The binder covers a patch of its target where a helix lies beside strands and the loops that join them, a surface that mixes greasy side chains with acidic ones and exposed backbone. The target is a Roadblock/LC7 domain protein from Candidatus Lokiarchaeota, possibly one domain of a longer chain, and the binder is a 117-residue nanobody. Every structure and binding outcome here is a computational prediction, not a measurement.

Target sequence: MSSKEELAPKLESIMSEISVCEGLVLAKNNGDVLIGQTLTEMDHNSIAKSVSKMFKTKIDALNKGNLLEMTLGMDEGFLIAVKNNDLMVLGFLGPDGRSSVGLLLRQLKNIMK

Starting nanobody: QVQLQESGGGLVEAGGSLRLSCLGSGLASIFSAVGWFRQAPGKEREFVASIYLPNGRTNYADSVKGRFTISRDNAKNTVYLQMSSLKPEDTAVYYCAGSSFSVPEVWGQGTQVTVSS

A model of the two together, with the target as the first chain:
């Protein structure tokens, strides 16, 4: 189990390495925010609660179980989210971040394993 | 506790320019992100601009894009906001704030910018 203090420097490293990253948010699976830093003003709790609800969505006909990660393309950017049994982490890219979606997803999966 | 101090505010004619400074002992070593915010009388505080100190990435509110530039001098522990083409609607108290994943937000006391027509 990783603590807030253990994860903070890993989050900093990811944000500095991916220059188009606009922010990262670490939360409990219920959407309670533990750490958040974004380069624009965002309501981290509201976003995390919304993502928490999205992870609870089921596609039963697919028969693949629960969502563990998401990549969402949006009009003004991208949302990448990864969860484990205890925590979820969210990453935000601006509209110029498409080529970094895969890298951000891999980095977030690595710190959540 | 780290303290942030804004300076450079004042009265300026519409179309004019001002440069704000945000200074803090250890700013570049303690914080990874610094932002400028503003609050006009009777309005909620709003985001203006930010800079991520390790790599220099900047973000701007739409209302200031093309007119304001945020920059840093890490050696001087200072972040700047260069404001150009100022409008009366830019009149506000301007605050800087710093944070990192390890350090909660720290806010300055604010500096008044007044743009006359």
């Amino acid at each position: 189990m990783s603590s807030k203090e253990e994860l903070a420097p890993k989050l900093e490293s990811i944000m500095s390495e991916i220059s188009v990253c606009e922010g990262l948010v670490l939360a409990k699976n219920n959407g309670d925010v533990l750490i958040g830093q974004t380069l624009t003003e965002m309501d981290h709790n509201s976003i995390a609660k919304s993502v928490s609800k999205m992870f609870k969505t089921k596609i039963d006909a697919l028969n693949k179980g629960n969502l563990l990660e998401m990549t969402l393309g949006m009009d003004e950017g991208f949302l990448i989210a990864v969860k484990n049994n205890d925590l979820m982490v969210l990453g935000f890219l601006g509209p110029d971040g498409r080529s970094s979606v895969g890298l951000l997803l891999r980095q977030l999966k690595n710190i959540m394993k | 506790q780290v303290q942030l101090q804004e300076s450079g505010g004042g009265l300026v004619e519409a179309g004019g320019s001002l440069r704000l400074s945000c200074l803090g002992s250890g700013l570049a070593s303690i914080f990874s992100a610094v932002g400028w915010f503003r609050q006009a009388p009777g309005k909620e505080r709003e985001f203006v601009a930010s800079i991520y100190l390790p790599n220099g990435r900047t973000n701007y509110a739409d209302s200031v894009k093309g007119r304001f530039t945020i920059s840093r001098d890490n050696a001087k522990n200072t972040v700047y906001l260069q404001m150009s083409s100022l409008k009366p609607e830019d009149t506000a108290v301007y605050y800087c704030a710093g944070s990192s994943f390890s350090v909660p937000e720290v806010w300055g006391q604010g500096t008044q910018v007044t743009v006359s027509s």

Residues are numbered sequentially along each chain, not by an antibody scheme. The target's helix presents Ala8, Leu11, Glu12, Met15 and Ser16. Its strands supply Glu22, Leu24, Ile35 and Gln37, and its loops add Ser19, Val20, Leu39, Thr40 and Glu41. The nanobody meets them with its three binding loops, CDR1 to CDR3, and with framework residue Phe47.

## Mutant 1: N55H/F101M

The binder bearing N55H/F101M is predicted to stick to the target better than the starting design. In CDR2, Asn55 only grazed the target, whereas His55 hydrogen bonds to the backbone of target Met15 and rests against Ser16 and Ser19. In CDR3, Met101 fills the same site as Phe101, among the target's Ala8, Leu11, Glu12, Met15, Leu24, Ile35 and Gln37, and its backbone gains a hydrogen bond to Glu12.

This comparison cannot divide the credit between the replacements. Both are carried forward.

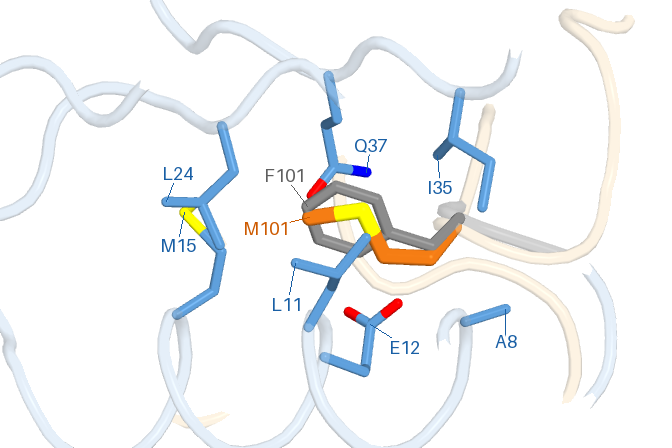
F101M among target residues including Leu11, Met15, Leu24 and Ile35, with the old side chain in gray, the new one in orange and the target's residues in blue. These views use one predicted model apiece and draw its polar contacts as dashes; the discussion ignores those that don't recur across predictions.

## Mutant 2: R57N

Benchmarked against the best design so far, R57N ranks lower for predicted binding. Arg57, in CDR2, lies against target Val20 and forms salt bridges with target Glu22 and Asp96. Asparagine hydrogen bonds to the backbone of target Ser19, but it is short and neutral, and the salt bridges go. The binder's His55 also loses its backbone partner. The lost charge pairing is a likely cause, and arginine stays.

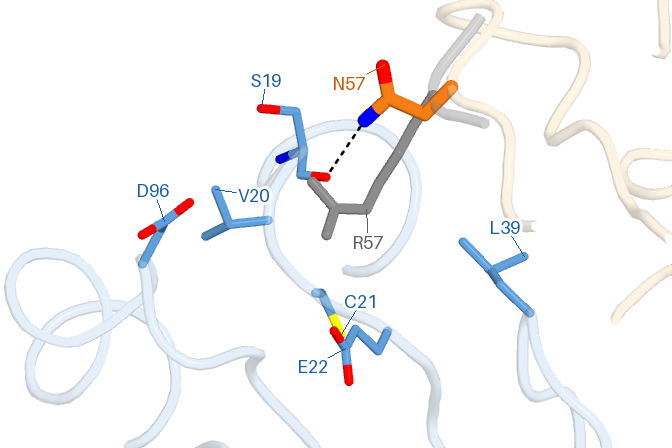
R57N near target Ser19, Val20, Glu22 and Asp96.

## Mutant 3: S99N

Computational scoring places S99N above the best design so far. Both serine and asparagine at this CDR3 position hydrogen bond to target Gln37, and the mutant adds a contact between the binder's Ala33 and that same glutamine. An amide can both donate and accept hydrogen bonds, so it may fit this partner more comfortably, though the contacts change little. Asn99 is kept.

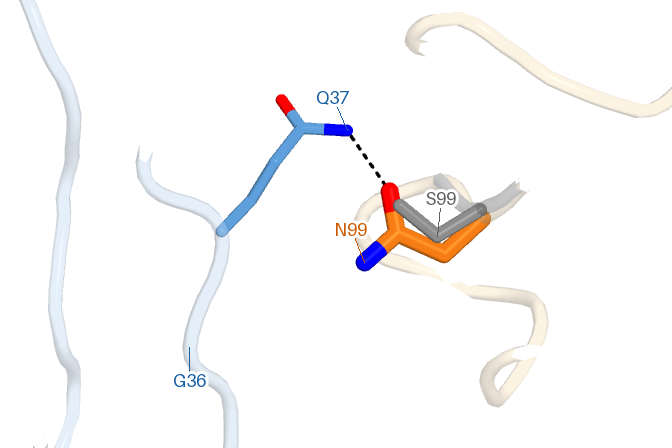
S99N beside target Gly36 and Gln37.

## Mutant 4: Y52H/S100I

With Y52H/S100I, the binder is expected to hold the target far more weakly than the best design so far. Tyr52, in CDR2, hydrogen bonds to the side chain of target Glu12 and the backbone of Glu12 and Ser16, while nestling against Met15, Ser16 and Leu39. Ser100, in CDR3, only brushes target Glu12 and Gln37.

The mutant cannot be placed reliably on the target, so there are no new contacts to read. Either replacement could be responsible, and neither is kept.

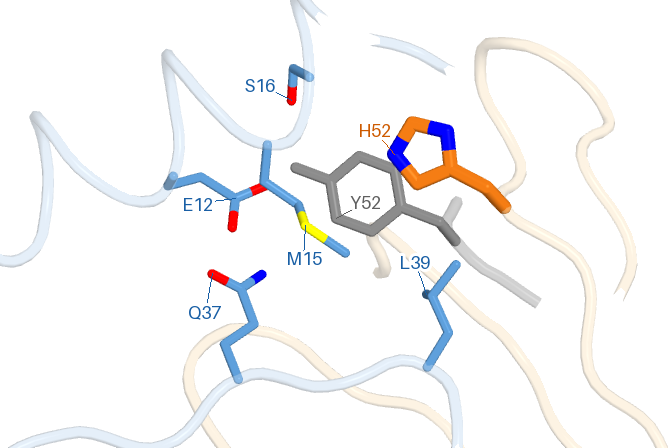
Y52H with target Glu12, Met15, Ser16, Gln37 and Leu39.

## Mutant 5: S50M

Compared with the best design so far, S50M ranks far lower for predicted binding. Ser50, in CDR2, hydrogen bonds to the backbone of target Leu39. Methionine touches that leucine but cannot replace the bond. The binder's Arg57 gains contacts, while its Phe47 and His55 lose hydrogen bonds and Ala33 leaves target Gln37. The extra bulk probably shifts the binder on the surface, so serine stays.

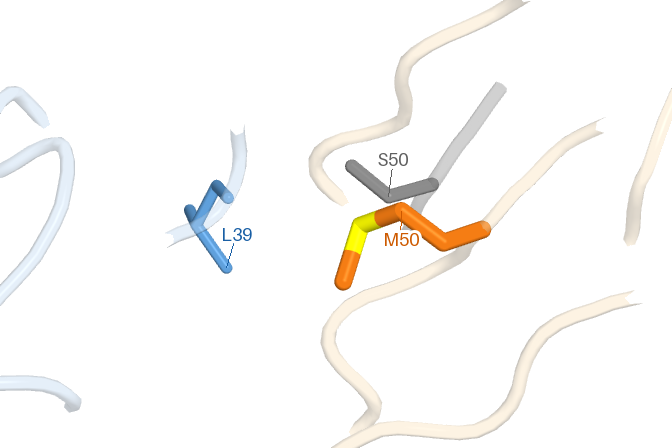
S50M next to target Leu39.

## Mutant 6: S100E

The calculations put S100E far below the best design so far. The original serine makes only glancing contact with target Glu12 and Gln37, yet the glutamate mutant yields no trustworthy model of the complex. A negative charge beside Glu12 could be repelled, or the longer side chain could disturb CDR3. A residue with little contact is not necessarily free to change, and Ser100 remains.

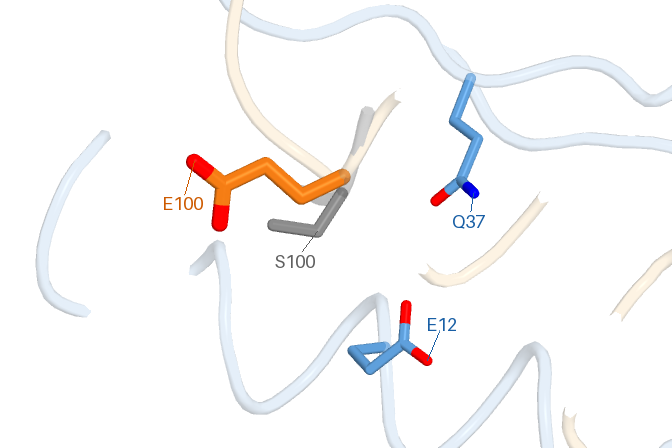
S100E near target Glu12 and Gln37.

## Mutant 7: Y52L/S102L

The binder carrying Y52L/S102L is predicted to bind far worse than the best design so far. Leucine has no hydroxyl to reproduce Tyr52's hydrogen bonds to the target helix. Ser102, in CDR3, merely skims target Ala8. The mutant's position on the target is too uncertain to interpret, and the two effects cannot be separated. Both replacements are dropped.

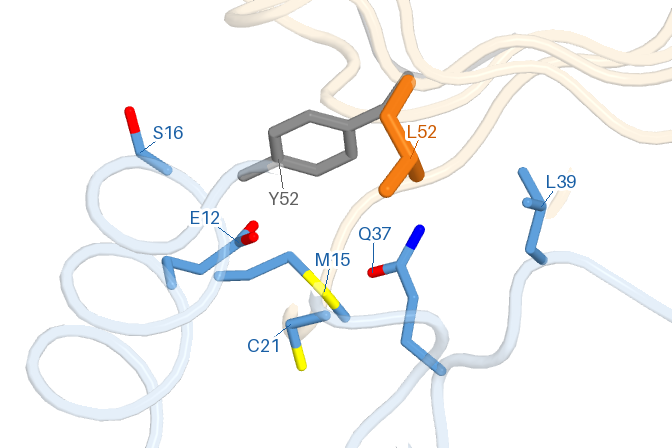
Y52L with target Glu12, Met15, Ser16 and Leu39.

## Mutant 8: N99Y

Set against the best design so far, N99Y ranks far lower in computed binding. Asn99's hydrogen bond to target Gln37 gives way to a faint touch from tyrosine. The binder also loses the Ala33 contact and the hydrogen bonds of Phe47 and His55. Serine and asparagine both bond to Gln37, which suggests that a large ring cannot bring its polar tip to the right place. Asn99 stays.

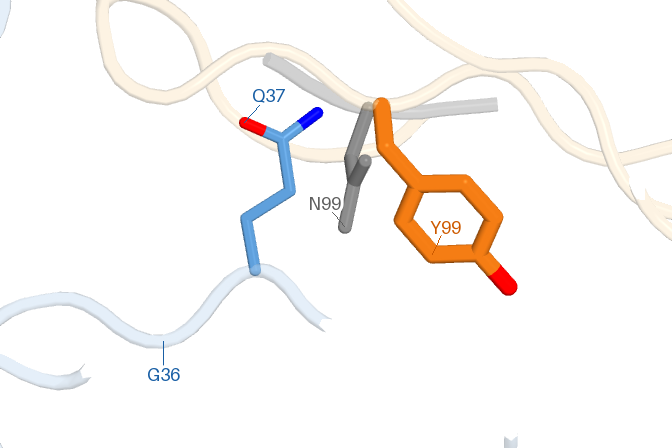
N99Y beside target Gly36 and Gln37.

## Mutant 9: H55N

Predicted binding for H55N falls far below that of the best design so far. Restoring the starting asparagine removes the hydrogen bond to the backbone of target Met15 and leaves only light contact with Ser16 and Ser19. This isolates one half of the first mutant and shows that histidine contributes in the current design, though it says nothing about F101M alone. His55 is retained.

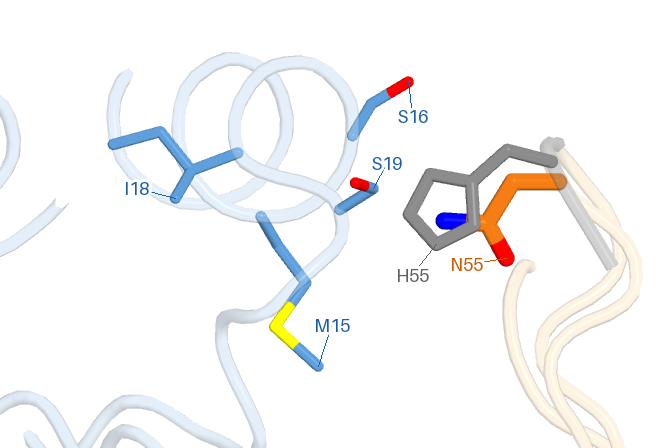
H55N near target Met15, Ser16 and Ser19.

## Mutant 10: R57N

The binder bearing R57N, now alongside Asn99, is modelled as binding far worse than the best design so far. Arginine's salt bridges to target Glu22 and Asp96 disappear, along with its hold on Ser19 and Val20, and asparagine settles against target Leu39. Other contacts rearrange too, with the binder's Tyr52 losing its bond to the target's Glu12 side chain. Asparagine again seems unable to stand in for a long, charged residue, and Arg57 stays.

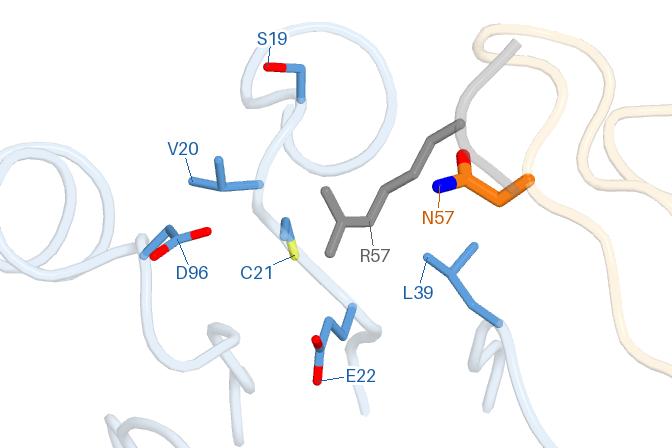
R57N with target Ser19, Val20, Glu22, Leu39 and Asp96.

## Mutant 11: H55F

Benchmarked against the best design so far, H55F ranks far lower for predicted binding, and no dependable bound arrangement emerges. Phenylalanine keeps a flat ring but lacks the nitrogens that let histidine bond to the backbone of target Met15. Taken with the asparagine result, this suggests the site needs both reach and polarity. Histidine remains.

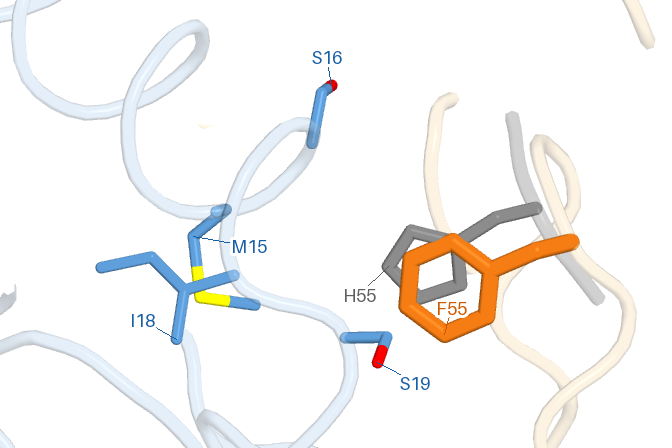
H55F near target Met15, Ser16 and Ser19.

## Mutant 12: Y52R

Scoring of the Y52R model places it far below the best design so far. Arginine might look like a natural partner for target Glu12, but no salt bridge forms. Of tyrosine's contacts, only the one with target Met15 survives, and the binder's Ala33, Phe47 and Asn59 each lose an interaction. A flexible chain apparently cannot replace a rigid ring with a well-placed hydroxyl. Tyr52 is kept.

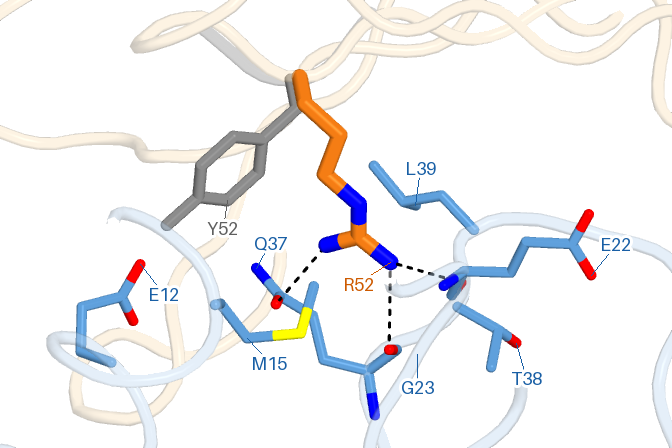
Y52R among target Glu12, Met15, Glu22 and Leu39.

## Mutant 13: R57Y

The R57Y binder is expected to stick less well than the best design so far. Tyrosine makes only marginal contact with target Ser19, Glu22 and Leu39, and replaces neither the salt bridges nor the bond to the Ser19 backbone. A large neutral residue has now fallen short as well as a small one, which points to the positive charge as important. Arginine stays.

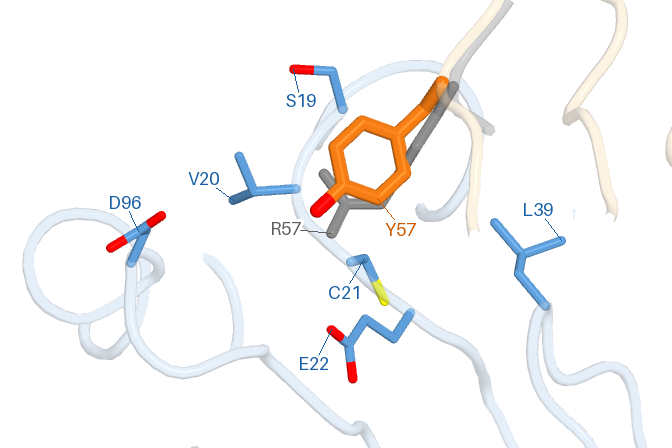
R57Y with target Ser19, Glu22, Leu39 and Asp96.

## Mutant 14: Y52F

Next to the best design so far, Y52F ranks far lower for predicted binding. This replacement removes only the hydroxyl. The ring still lies against target Met15 and Leu39 and now meets Gln37, but its hydrogen bonds to Glu12 and Ser16 are gone, and several neighbouring contacts shift. This is the cleanest evidence that tyrosine's polar tip matters, so Tyr52 remains.

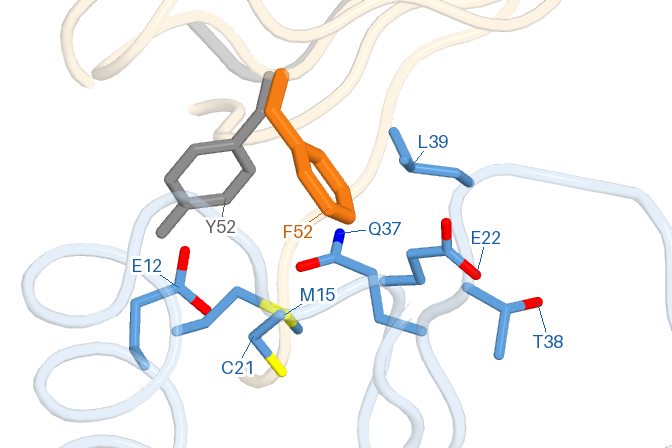
Y52F with target Glu12, Met15, Gln37 and Leu39.

## Mutant 15: N99T/M101S

The prediction for N99T/M101S lands far below the best design so far. The pair alters both the residue that bonds to target Gln37 and the methionine seated among target Leu11, Met15, Leu24 and Ile35. Serine would probably leave that greasy site unfilled, but there is no reliable model of the complex to check, and threonine may share the blame. Neither is adopted.

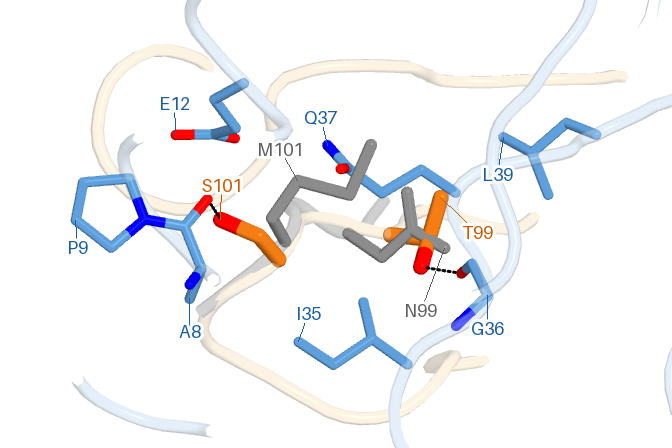
M101S and N99T near target Ala8, Glu12, Ile35 and Gln37.

## Mutant 16: N59M

The binder bearing N59M is predicted to stick better than the best design so far. Asn59, in CDR2, touches target Leu39 and Thr40 without hydrogen bonding to them. Methionine keeps both contacts and extends to target Glu22. The binder's Phe47 also picks up Thr40, and its Arg57 bonds to the backbone of target Val20. A longer, nonpolar side chain plausibly suits a spot where the amide had no partner on the target. Met59 is carried forward.

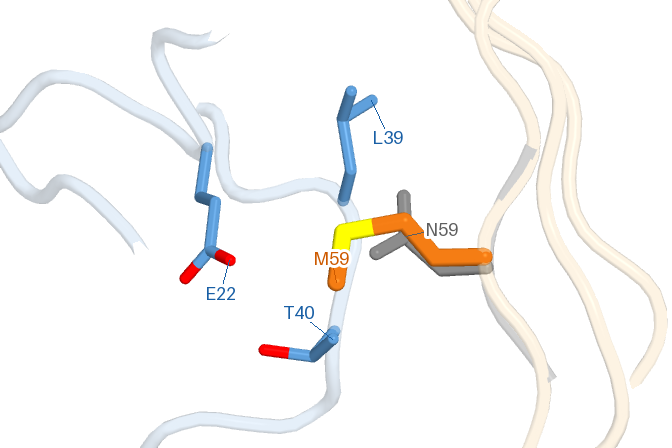
N59M against target Glu22, Leu39 and Thr40.

## Mutant 17: S32R

Benchmarked against the best design so far, S32R ranks far lower in modelled binding. Ser32, in CDR1, hydrogen bonds to both Glu12 and Gln37 of the target. Arginine trades these for a salt bridge with Glu12. Although new hydrogen bonds appear elsewhere, the binder's Tyr52 loses its bonds to the Glu12 side chain and Ser16 backbone, and Met101 loses touch with target Met15. The large residue seems to unsettle more than its charge repays, and serine stays.

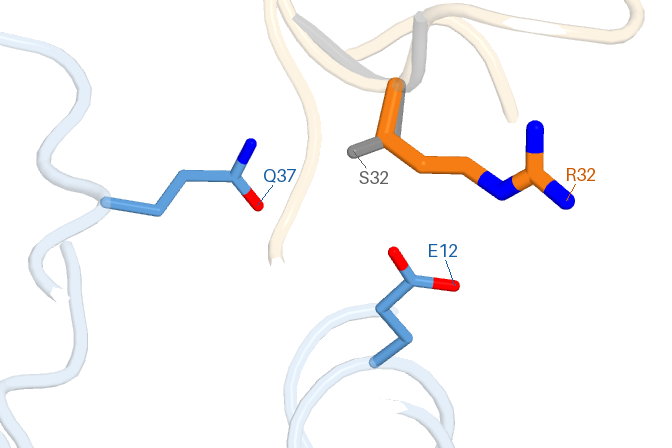
S32R with target Glu12 and Gln37.

## Mutant 18: H55N

Computed scoring places H55N, this time alongside Met59, below the best design so far. Asparagine again only grazes the target around Met15, Ser16 and Ser19, without histidine's bond to the backbone. The drop is smaller than before but in the same direction, and His55 is kept.

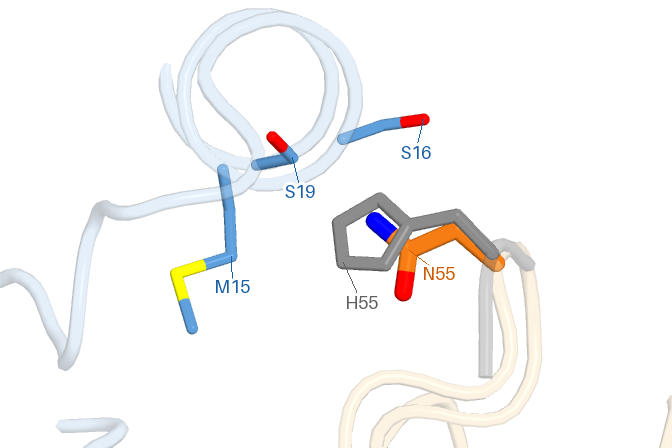
H55N beside target Met15, Ser16 and Ser19.

## The final design

The best design overall is mutant 16, which carries N55H/N59M/S99N/F101M. Its predicted binding is far better than that of the starting nanobody, and its interface is modelled with confidence.

Final sequence: QVQLQESGGGLVEAGGSLRLSCLGSGLASIFSAVGWFRQAPGKEREFVASIYLPHGRTMYADSVKGRFTISRDNAKNTVYLQMSSLKPEDTAVYYCAGNSMSVPEVWGQGTQVTVSS

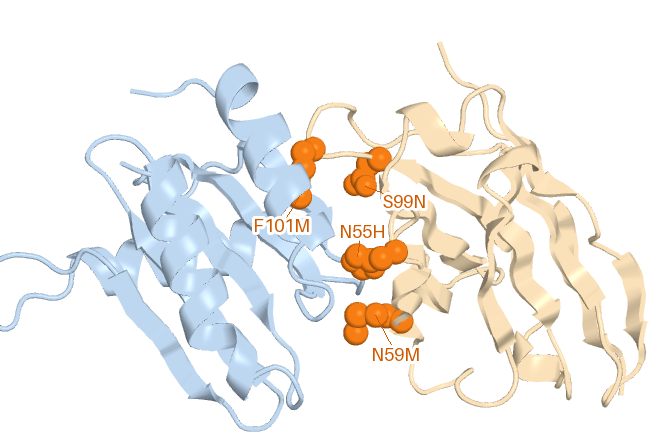
The whole final complex, with the target in pale blue, the binder in pale orange and the side chains that differ from the start as orange spheres.

## What this target wants

The predictions favor well-placed polar groups along the target's helix and the loop that follows it. The binder needs tyrosine at 52, hydroxyl included, for target Glu12 and Ser16, and histidine at 55 for the backbone of target Met15. At 57, they favor arginine's long, positive side chain facing target Glu22.

Compact polar residues are preferred at binder positions 32, 50 and 99: serine at 32 for target Glu12 and Gln37, serine at 50 for the Leu39 backbone, and asparagine at 99 for Gln37. Nonpolar bulk is favored at 59, where methionine covers target Leu39 and Thr40. At 101, methionine or phenylalanine fills the greasy site around target Leu11, Met15, Leu24 and Ile35, though neither was tested alone against the other.

The predictions argue against large side chains at 32, 50 and 99, glutamate at 100, and neutral replacements at 57. They also disfavor giving up the hydrogen bonds at 52 and 55, even when a similar ring stays in place.